Substitutions in a minibinder against a DUF2786 protein

The starting design is a 68-residue minibinder that lays two helices, joined by a loop, against a DUF2786 domain-containing protein from Thermoproteota.

Target sequence: MQLIDAIRTSLKAAKVPGQVSAKAIALVEEVLETYNIRSTRELYELPDWNLWLVIIKSLLSPLSRLLRREGYCHANSFVVGALMTLDERIAALIREWVRTRCSAGNDPCCKNPPCCNLA

Starting binder: SKKLKELKEFLEDLIDFLKNLIKELKKHYKHISKEIIDLIKAIIIILKVFKYIVSERIKEEEEEEENQ

Folding the sequences together gives this model.
């Protein structure tokens, strides 16, 4: 995939050790596989950026766990703040998506919680 | 789109935050593991790639609108 190749090339140019680079690439690959994103074109054509936020969240969570494990709680609090901001943006996108589908009245979800409760 | 421009701005802020995090960690924790620093650097680079992709998508949308 062109995205993974671009990331790998950039990490090598920045002289990030191969073990860390492989772990970082694996995190990106796991998210892309989960959402069945197989090409850069599929990523370009995503209609909403909540998938971008999910990918970003997946990168920050391991950092937060590592900082907490090593006792850098003050530094970790800033990473947790960024994660909470991502969670709020993801929730807003879900609310807007539900609102749009419920007003159209075409989705069975509109008659059942939690879709309509998020509106 | 407006959502893509908001994503780009968020990515820029996050990259700046992570760069400052490296500086603060090195400044205050003489013995901080290289693994932590390298992981933050890797995340910054991945975010820069994402920012490039989002920026190119924004340019394509603006060009399409101008050609309409």
């Amino acid at each position: 995939m062109q995205l993974i190749d671009a990331i790998r090339t950039s990490l090598k140019a920045a002289k990030v050790p191969g073990q860390v680079s492989a772990k970082a690439i694996a995190l990106v690959e796991e998210v892309l596989e989960t959402y069945n994103i197989r090409s850069t074109r599929e990523l370009y054509e995503l209609p909403d950026w909540n998938l971008w936020l999910v990918i970003i969240k997946s990168l920050l969570s391991p950092l937060s766990r590592l900082l907490r494990r090593e006792g850098y709680c003050h530094a970790n609090s800033f990473v947790v703040g960024a994660l909470m901001t991502l969670d709020e943006r993801i929730a807003a996108l879900i609310r807007e998506w539900v609102r749009t589908r419920c007003s159209a009245g075409n989705d069975p979800c509109c008659k059942n919680p939690p879709c309509c409760n998020l509106a | 789109s407006k959502k893509l421009k908001e994503l780009k701005e968020f990515l820029e802020d996050l990259i700046d935050f992570l760069k400052n995090l490296i500086k603060e960690l090195k400044k205050h924790y003489k013995h901080i593991s290289k693994e932590i620093i390298d992981l933050i650097k890797a995340i910054i680079i991945i975010l820069k790639v994402f920012k490039y992709i989002v920026s190119e998508r924004i340019k394509e949308e603006e060009e399409e609108e101008e050609n309409q």

All structures and outcomes here are computed predictions, and none has been checked by experiment.

The interface is mostly hydrophobic. On the binder's first helix, L7 rests on target W49 and W52, and F17 on target F78 and V79. The binder's loop meets target Y72. Its second helix runs from I36, beside target L66 and L67, through I46 and F50 to I53 and R57, both on target Y44.

Each round makes one substitution in the parent, meaning the best design so far, and only improvements are carried forward.

1. The variant with E to I at position 56 shows essentially unchanged predicted binding. Neither side chain keeps a steady hold on the target from this spot on the second helix, so the added hydrophobic surface probably has nothing to cover.

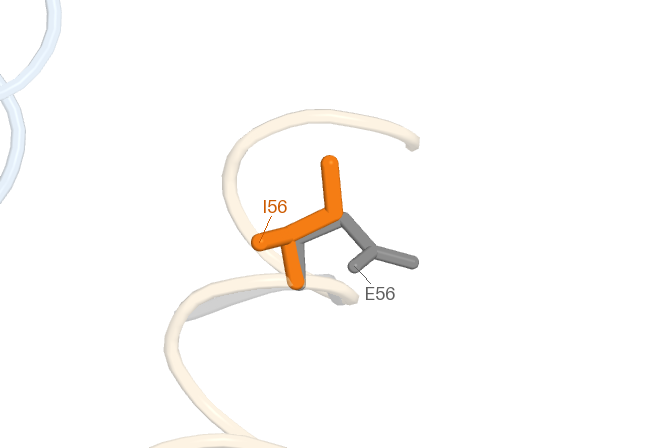
E to I at position 56, old binder overlaid on the new pose, with the old side chain gray, the new one orange and no target residue (blue in close-ups) near enough to draw. Throughout, dashed lines are the polar contacts of just the one model drawn; the text follows the consensus of the predictions, so the two can differ.

2. The sequence containing R to M at position 57 is predicted to bind more loosely. Arginine lies against target Y44, whereas the methionine variant cannot be placed reliably. Arginine's flat, charged end may suit an aromatic ring better than methionine does.

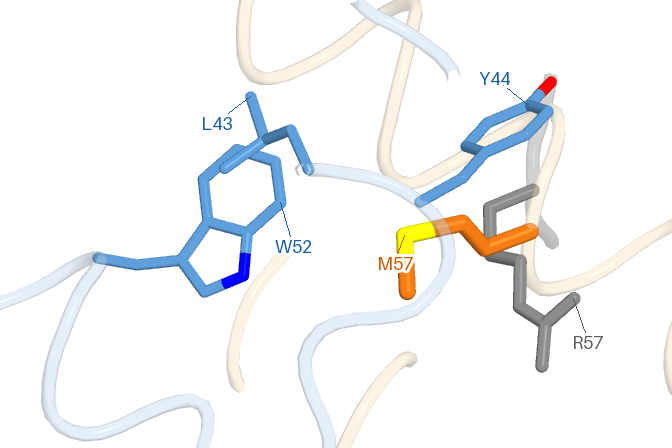
R to M at position 57, with target L43, Y44 and W52.

3. Changing I to M at position 46 decreases the binder's predicted affinity. Isoleucine sits midway along the second helix, among target I7, A24, V28 and L59. The variant has no dependable pose, but this hydrophobic hollow plausibly prefers a compact, branched side chain to a longer, flexible one.

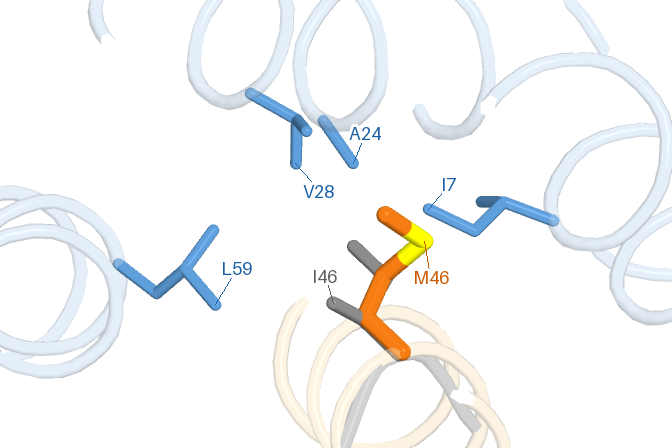
I to M at position 46, overlaid on the parent's pose, with target I7, A24, V28 and L59.

4. The variant with Y to L at position 29 shows about the same modelled binding. Both residues reach from the binder's loop to target Y72, which suggests that this contact does not need two aromatic rings.

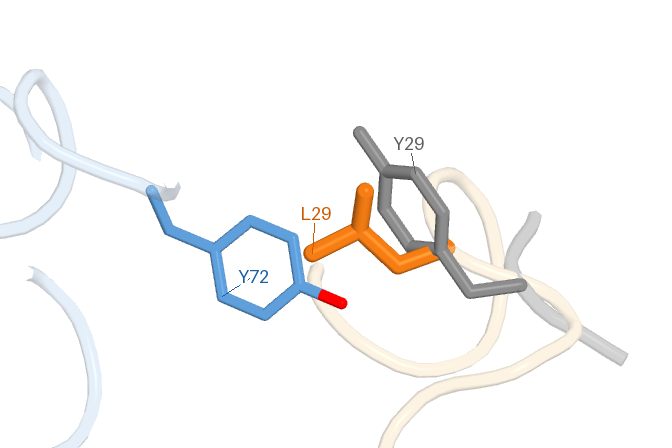
Y to L at position 29, beside target Y72.

5. With D to T at position 13, the sequence is expected to bind about as tightly as the parent. Aspartate has no lasting partner at this first-helix site, and threonine only grazes target A91 and I94, apparently too lightly to matter.

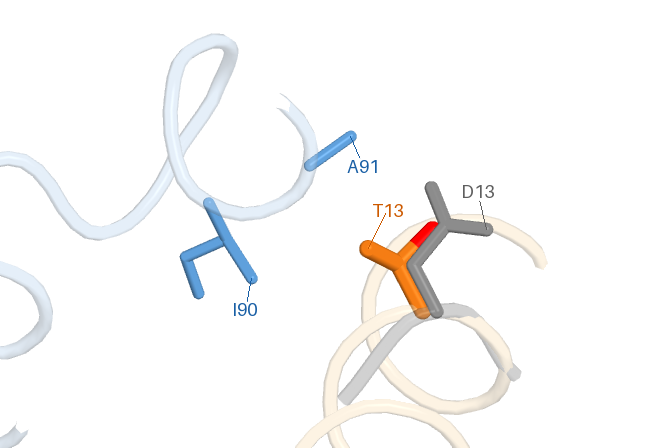
D to T at position 13, old binder overlaid on the new pose, with target I90 and A91.

6. The L to I substitution at position 14 leaves computed affinity about where it was. Leucine brushes target I56 and L60, while isoleucine settles against target I56 and I90. Further along the first helix, L21 picks up target F78 and V79. Added contacts evidently do not guarantee a better design.

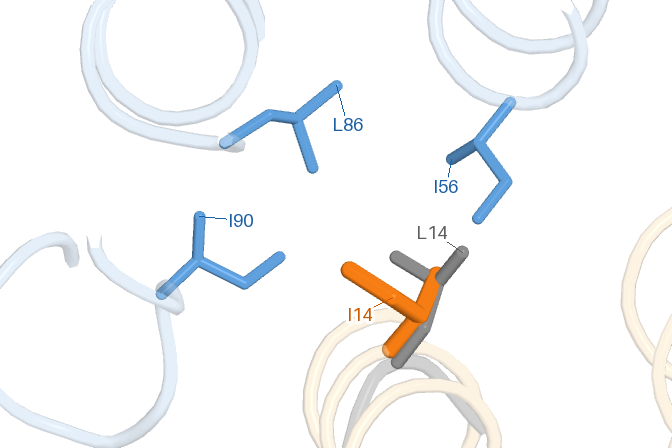
L to I at position 14, old binder overlaid on the new pose, with target I56, L86 and I90.

7. The variant with I to T at position 45 shows better predicted binding and becomes the parent. Isoleucine on the second helix touches target S10, L11 and A14, and threonine keeps S10 and L11. Far away, binder E60 gains packing and a hydrogen bond with target Y44. A small polar residue is a reasonable neighbor for serine, but the local contacts do not clearly explain the gain.

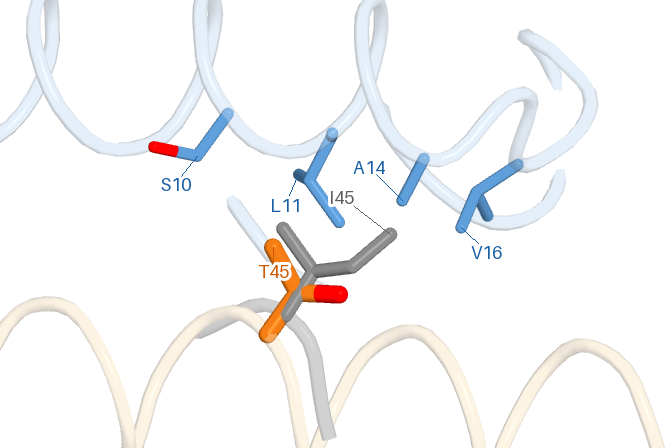
I to T at position 45, with target S10, L11, A14 and V16.

8. The sequence containing F to P at position 50 is predicted to bind far more loosely. Phenylalanine nestles among target L3, W52, I55 and I56, and with proline no convincing complex emerges. Proline removes the aromatic ring and cannot donate a backbone hydrogen bond, so it probably damages both the packing and the second helix.

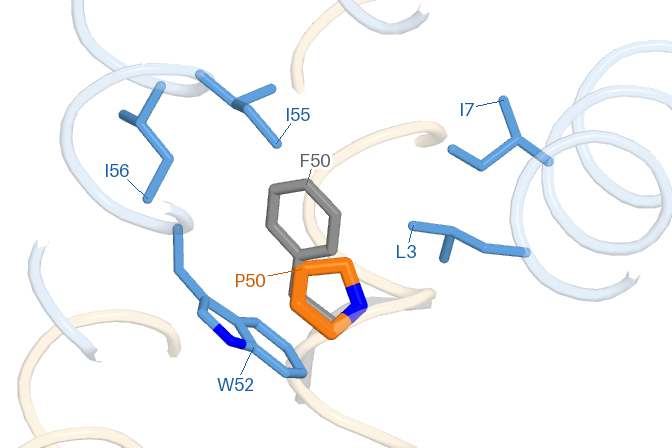
F to P at position 50, overlaid on the parent's pose, with target L3, I7, W52, I55 and I56.

9. Changing L to A at position 39 does not appreciably alter predicted affinity. Leucine leans on target L63 from early in the second helix, while alanine only skims target V20. Neighboring binder residues may cover that patch well enough without it.

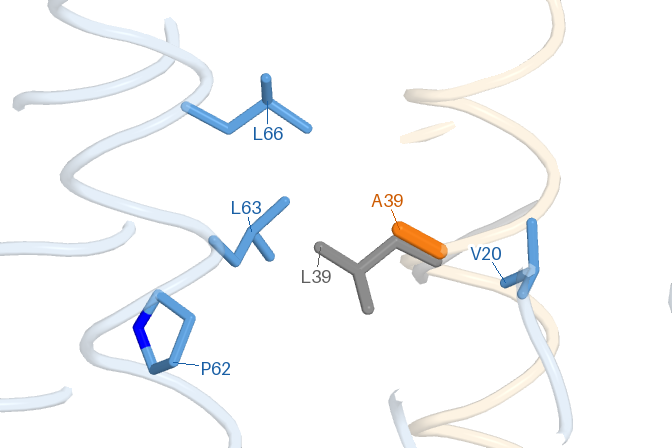
L to A at position 39, with target V20, P62, L63 and L66.

10. The variant with T to F at position 45 shows much poorer modelled binding. Threonine fits against target S10 and L11, but with phenylalanine the binder's placement becomes uncertain. The site accepts both threonine and isoleucine, so the ring is probably too bulky.

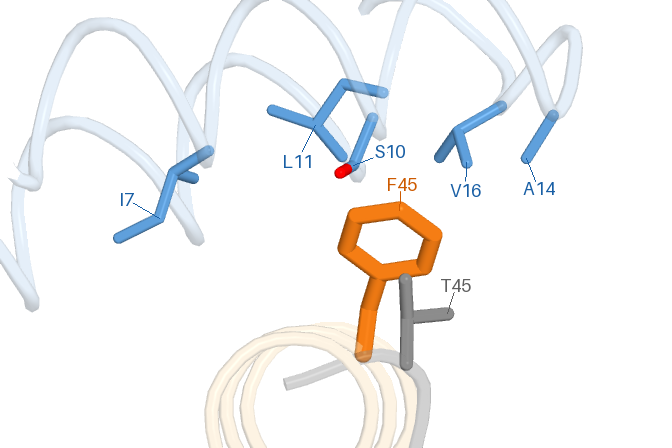
T to F at position 45, with target I7, S10, L11, A14 and V16.

11. With A to L at position 42, the sequence is expected to bind far more loosely. Alanine on the second helix lightly touches target L11, V16, V20 and A24, and the leucine variant finds no trustworthy fit. Such light contacts can look like spare room, but here they more likely mark a close approach with space only for something small.

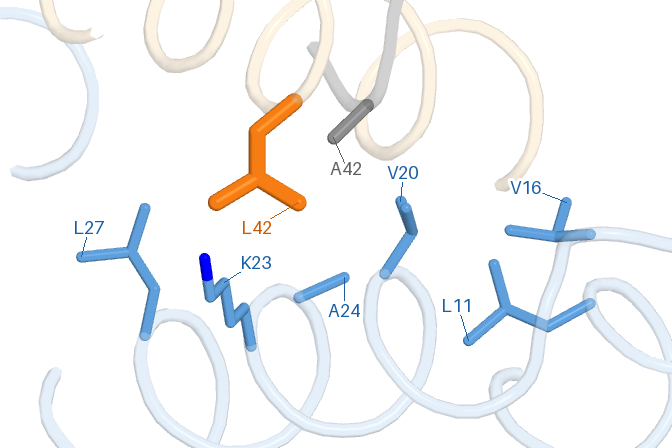
A to L at position 42, with target L11, V16, V20, K23, A24 and L27.

12. The I to F substitution at position 53 greatly increases predicted affinity and joins T45 in the parent. Isoleucine contacts target Y44 and W52. Phenylalanine reaches target Q2, L3, A6, T40 and Y44, with a backbone hydrogen bond to Y44. The broad ring seems to bridge the target's first helix and the one carrying Y44, outweighing the loss of binder E60's contacts with that tyrosine.

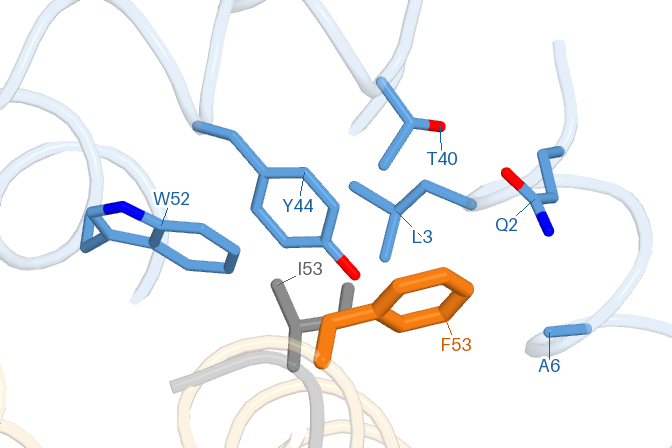
I to F at position 53, with target Q2, L3, A6, T40, Y44 and W52.

13. The variant with I to Q at position 36 shows much poorer predicted binding. Near the start of the second helix, isoleucine fits among target L66, L67, E70 and Y72, of which glutamine retains only L66. Binder I32 also loses target Y72, and binder E35 loses target L66. A polar amide likely suits this patch badly and loosens the surrounding packing.

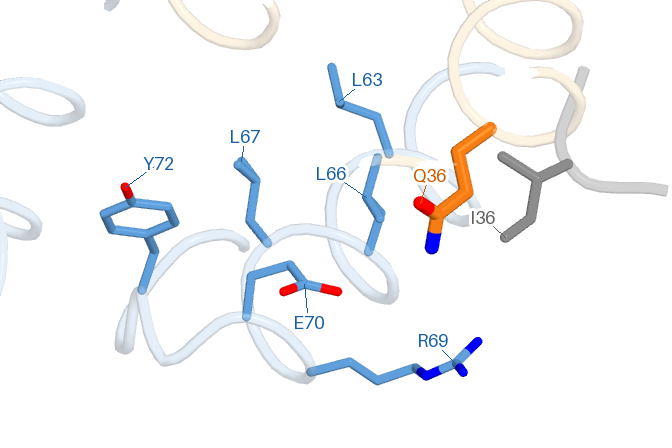
I to Q at position 36, with target L63, L66, L67, R69, E70 and Y72.

14. The sequence containing F to V at position 53 is computed to bind far more loosely. Valine touches target T40, L43 and Y44, but gives up the ring's contacts with target Q2, L3 and A6, along with the backbone hydrogen bond. Like isoleucine, it appears too short to span both target helices.

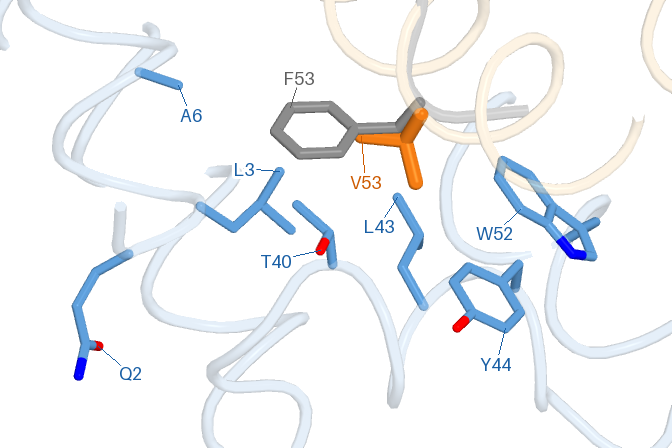
F to V at position 53, with target Q2, L3, A6, T40, L43, Y44 and W52.

15. Changing L to F at position 7 makes little difference to predicted affinity. Phenylalanine keeps leucine's contacts with target W49 and W52 and adds target I56. On the other helix, binder I46 loses target A24 and V28, so gains and losses may cancel.

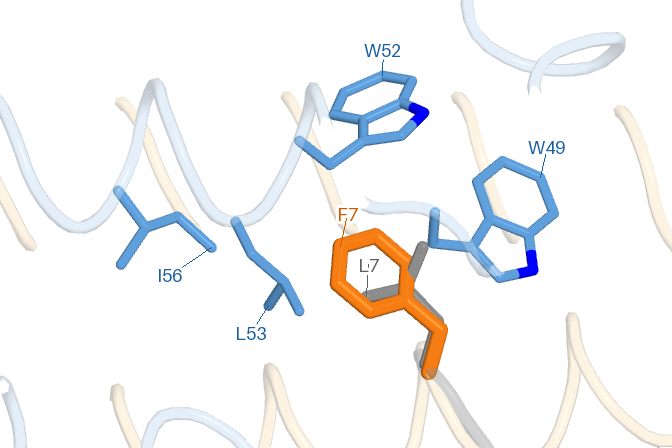
L to F at position 7, old binder overlaid on the new pose, with target W49, W52, L53 and I56.

16. The variant with V to T at position 54 shows better modelled binding, so the parent now carries T45, F53 and T54. Valine rests on target W52, whereas threonine just brushes target Y44. Binder L4, F10 and D13 gain target P47, W49 and A91 respectively, while some other contacts disappear. The benefit may come from a shift in how the binder sits, since threonine's own contacts do not explain it.

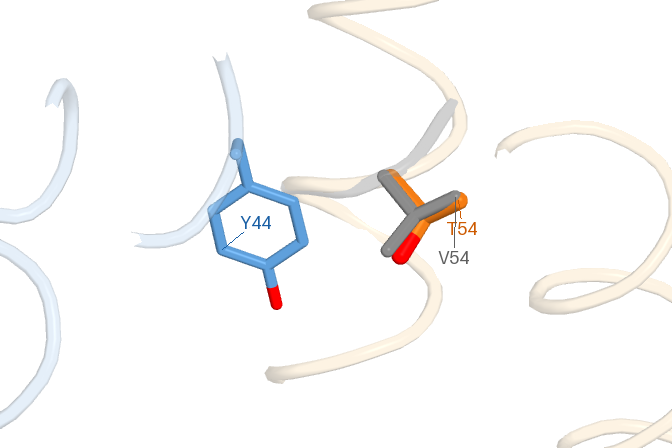
V to T at position 54, old binder overlaid on the new pose, with target Y44.

17. With F to Y at position 10, the sequence is predicted to bind with much the same tightness. Both rings lie against target W49, I56, L86 and I90, so this first-helix site seems to accommodate the hydroxyl without profiting from it.

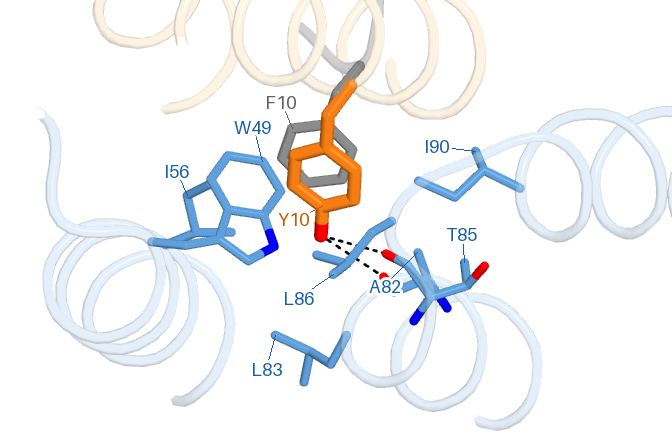
F to Y at position 10, with target residues including W49, I56, L86 and I90.

18. The T to I substitution at position 45 leaves computed affinity essentially unaltered, and threonine stays. Both residues now contact target S10 and L11. This reverses round 7 at no clear cost, suggesting that threonine's earlier advantage depends on the rest of the binder.

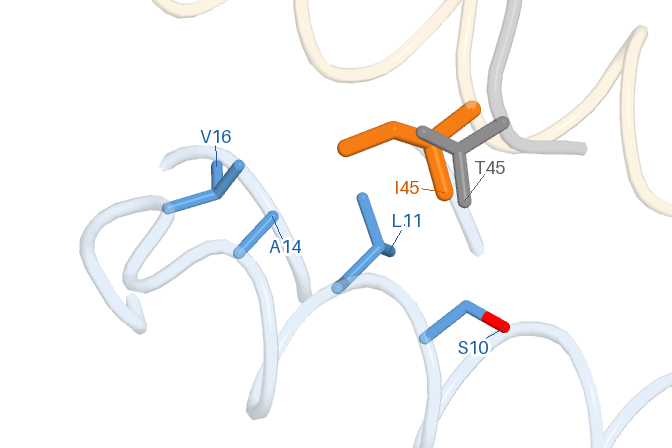
T to I at position 45, with target S10, L11, A14 and V16.

19. The variant with D to N at position 13 shows about the same predicted binding. Aspartate touches target A91 in this parent, while asparagine has no steady partner. Together with round 5, this suggests that the negative charge matters little here.

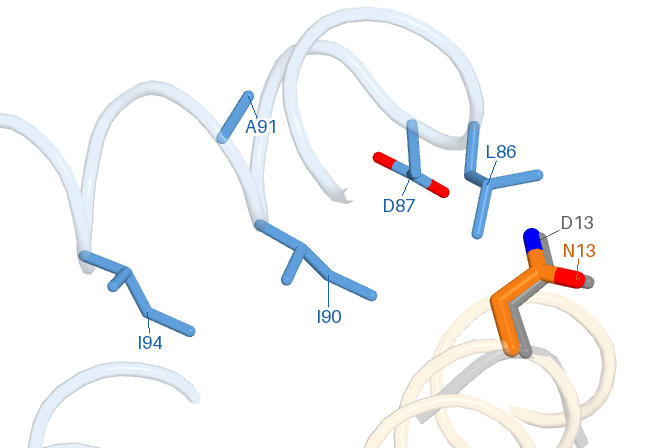
D to N at position 13, with target L86, D87, I90, A91 and I94.

The best design overall comes from round 16 and is predicted to bind far better than the start. It combines I to T at position 45, I to F at position 53 and V to T at position 54.

Final binder: SKKLKELKEFLEDLIDFLKNLIKELKKHYKHISKEIIDLIKAIITILKVFKYFTSERIKEEEEEEENQ

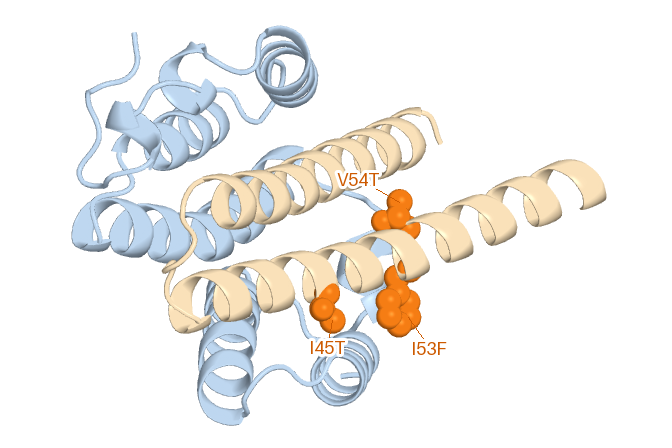
The final complex, with the target pale blue, the binder pale orange and the side chains that differ from the start as orange spheres.

For this target, the predictions favor a second helix with a hydrophobic face sized to each site. They favor branched hydrophobic residues at binder positions 36 and 46, phenylalanine at 50 against target L3 and W52, and arginine over methionine at 57 beside target Y44. The largest predicted gain comes from phenylalanine at 53, which reaches from target Y44 across to L3 and A6.

Near target L11, the predictions favor restraint, with alanine at binder position 42 and threonine or isoleucine at 45. Threonine is also preferred to valine at 54, though the reason is unclear. Binder positions 7, 10, 14 and 29 supply hydrophobic contacts and tolerate the hydrophobic alternatives tried, while 13, 39 and 56 seem undemanding.

The changes to avoid, on these predictions, are bulk at binder position 42 or 45, a polar amide at 36, methionine at 46, proline at 50 and a short side chain at 53.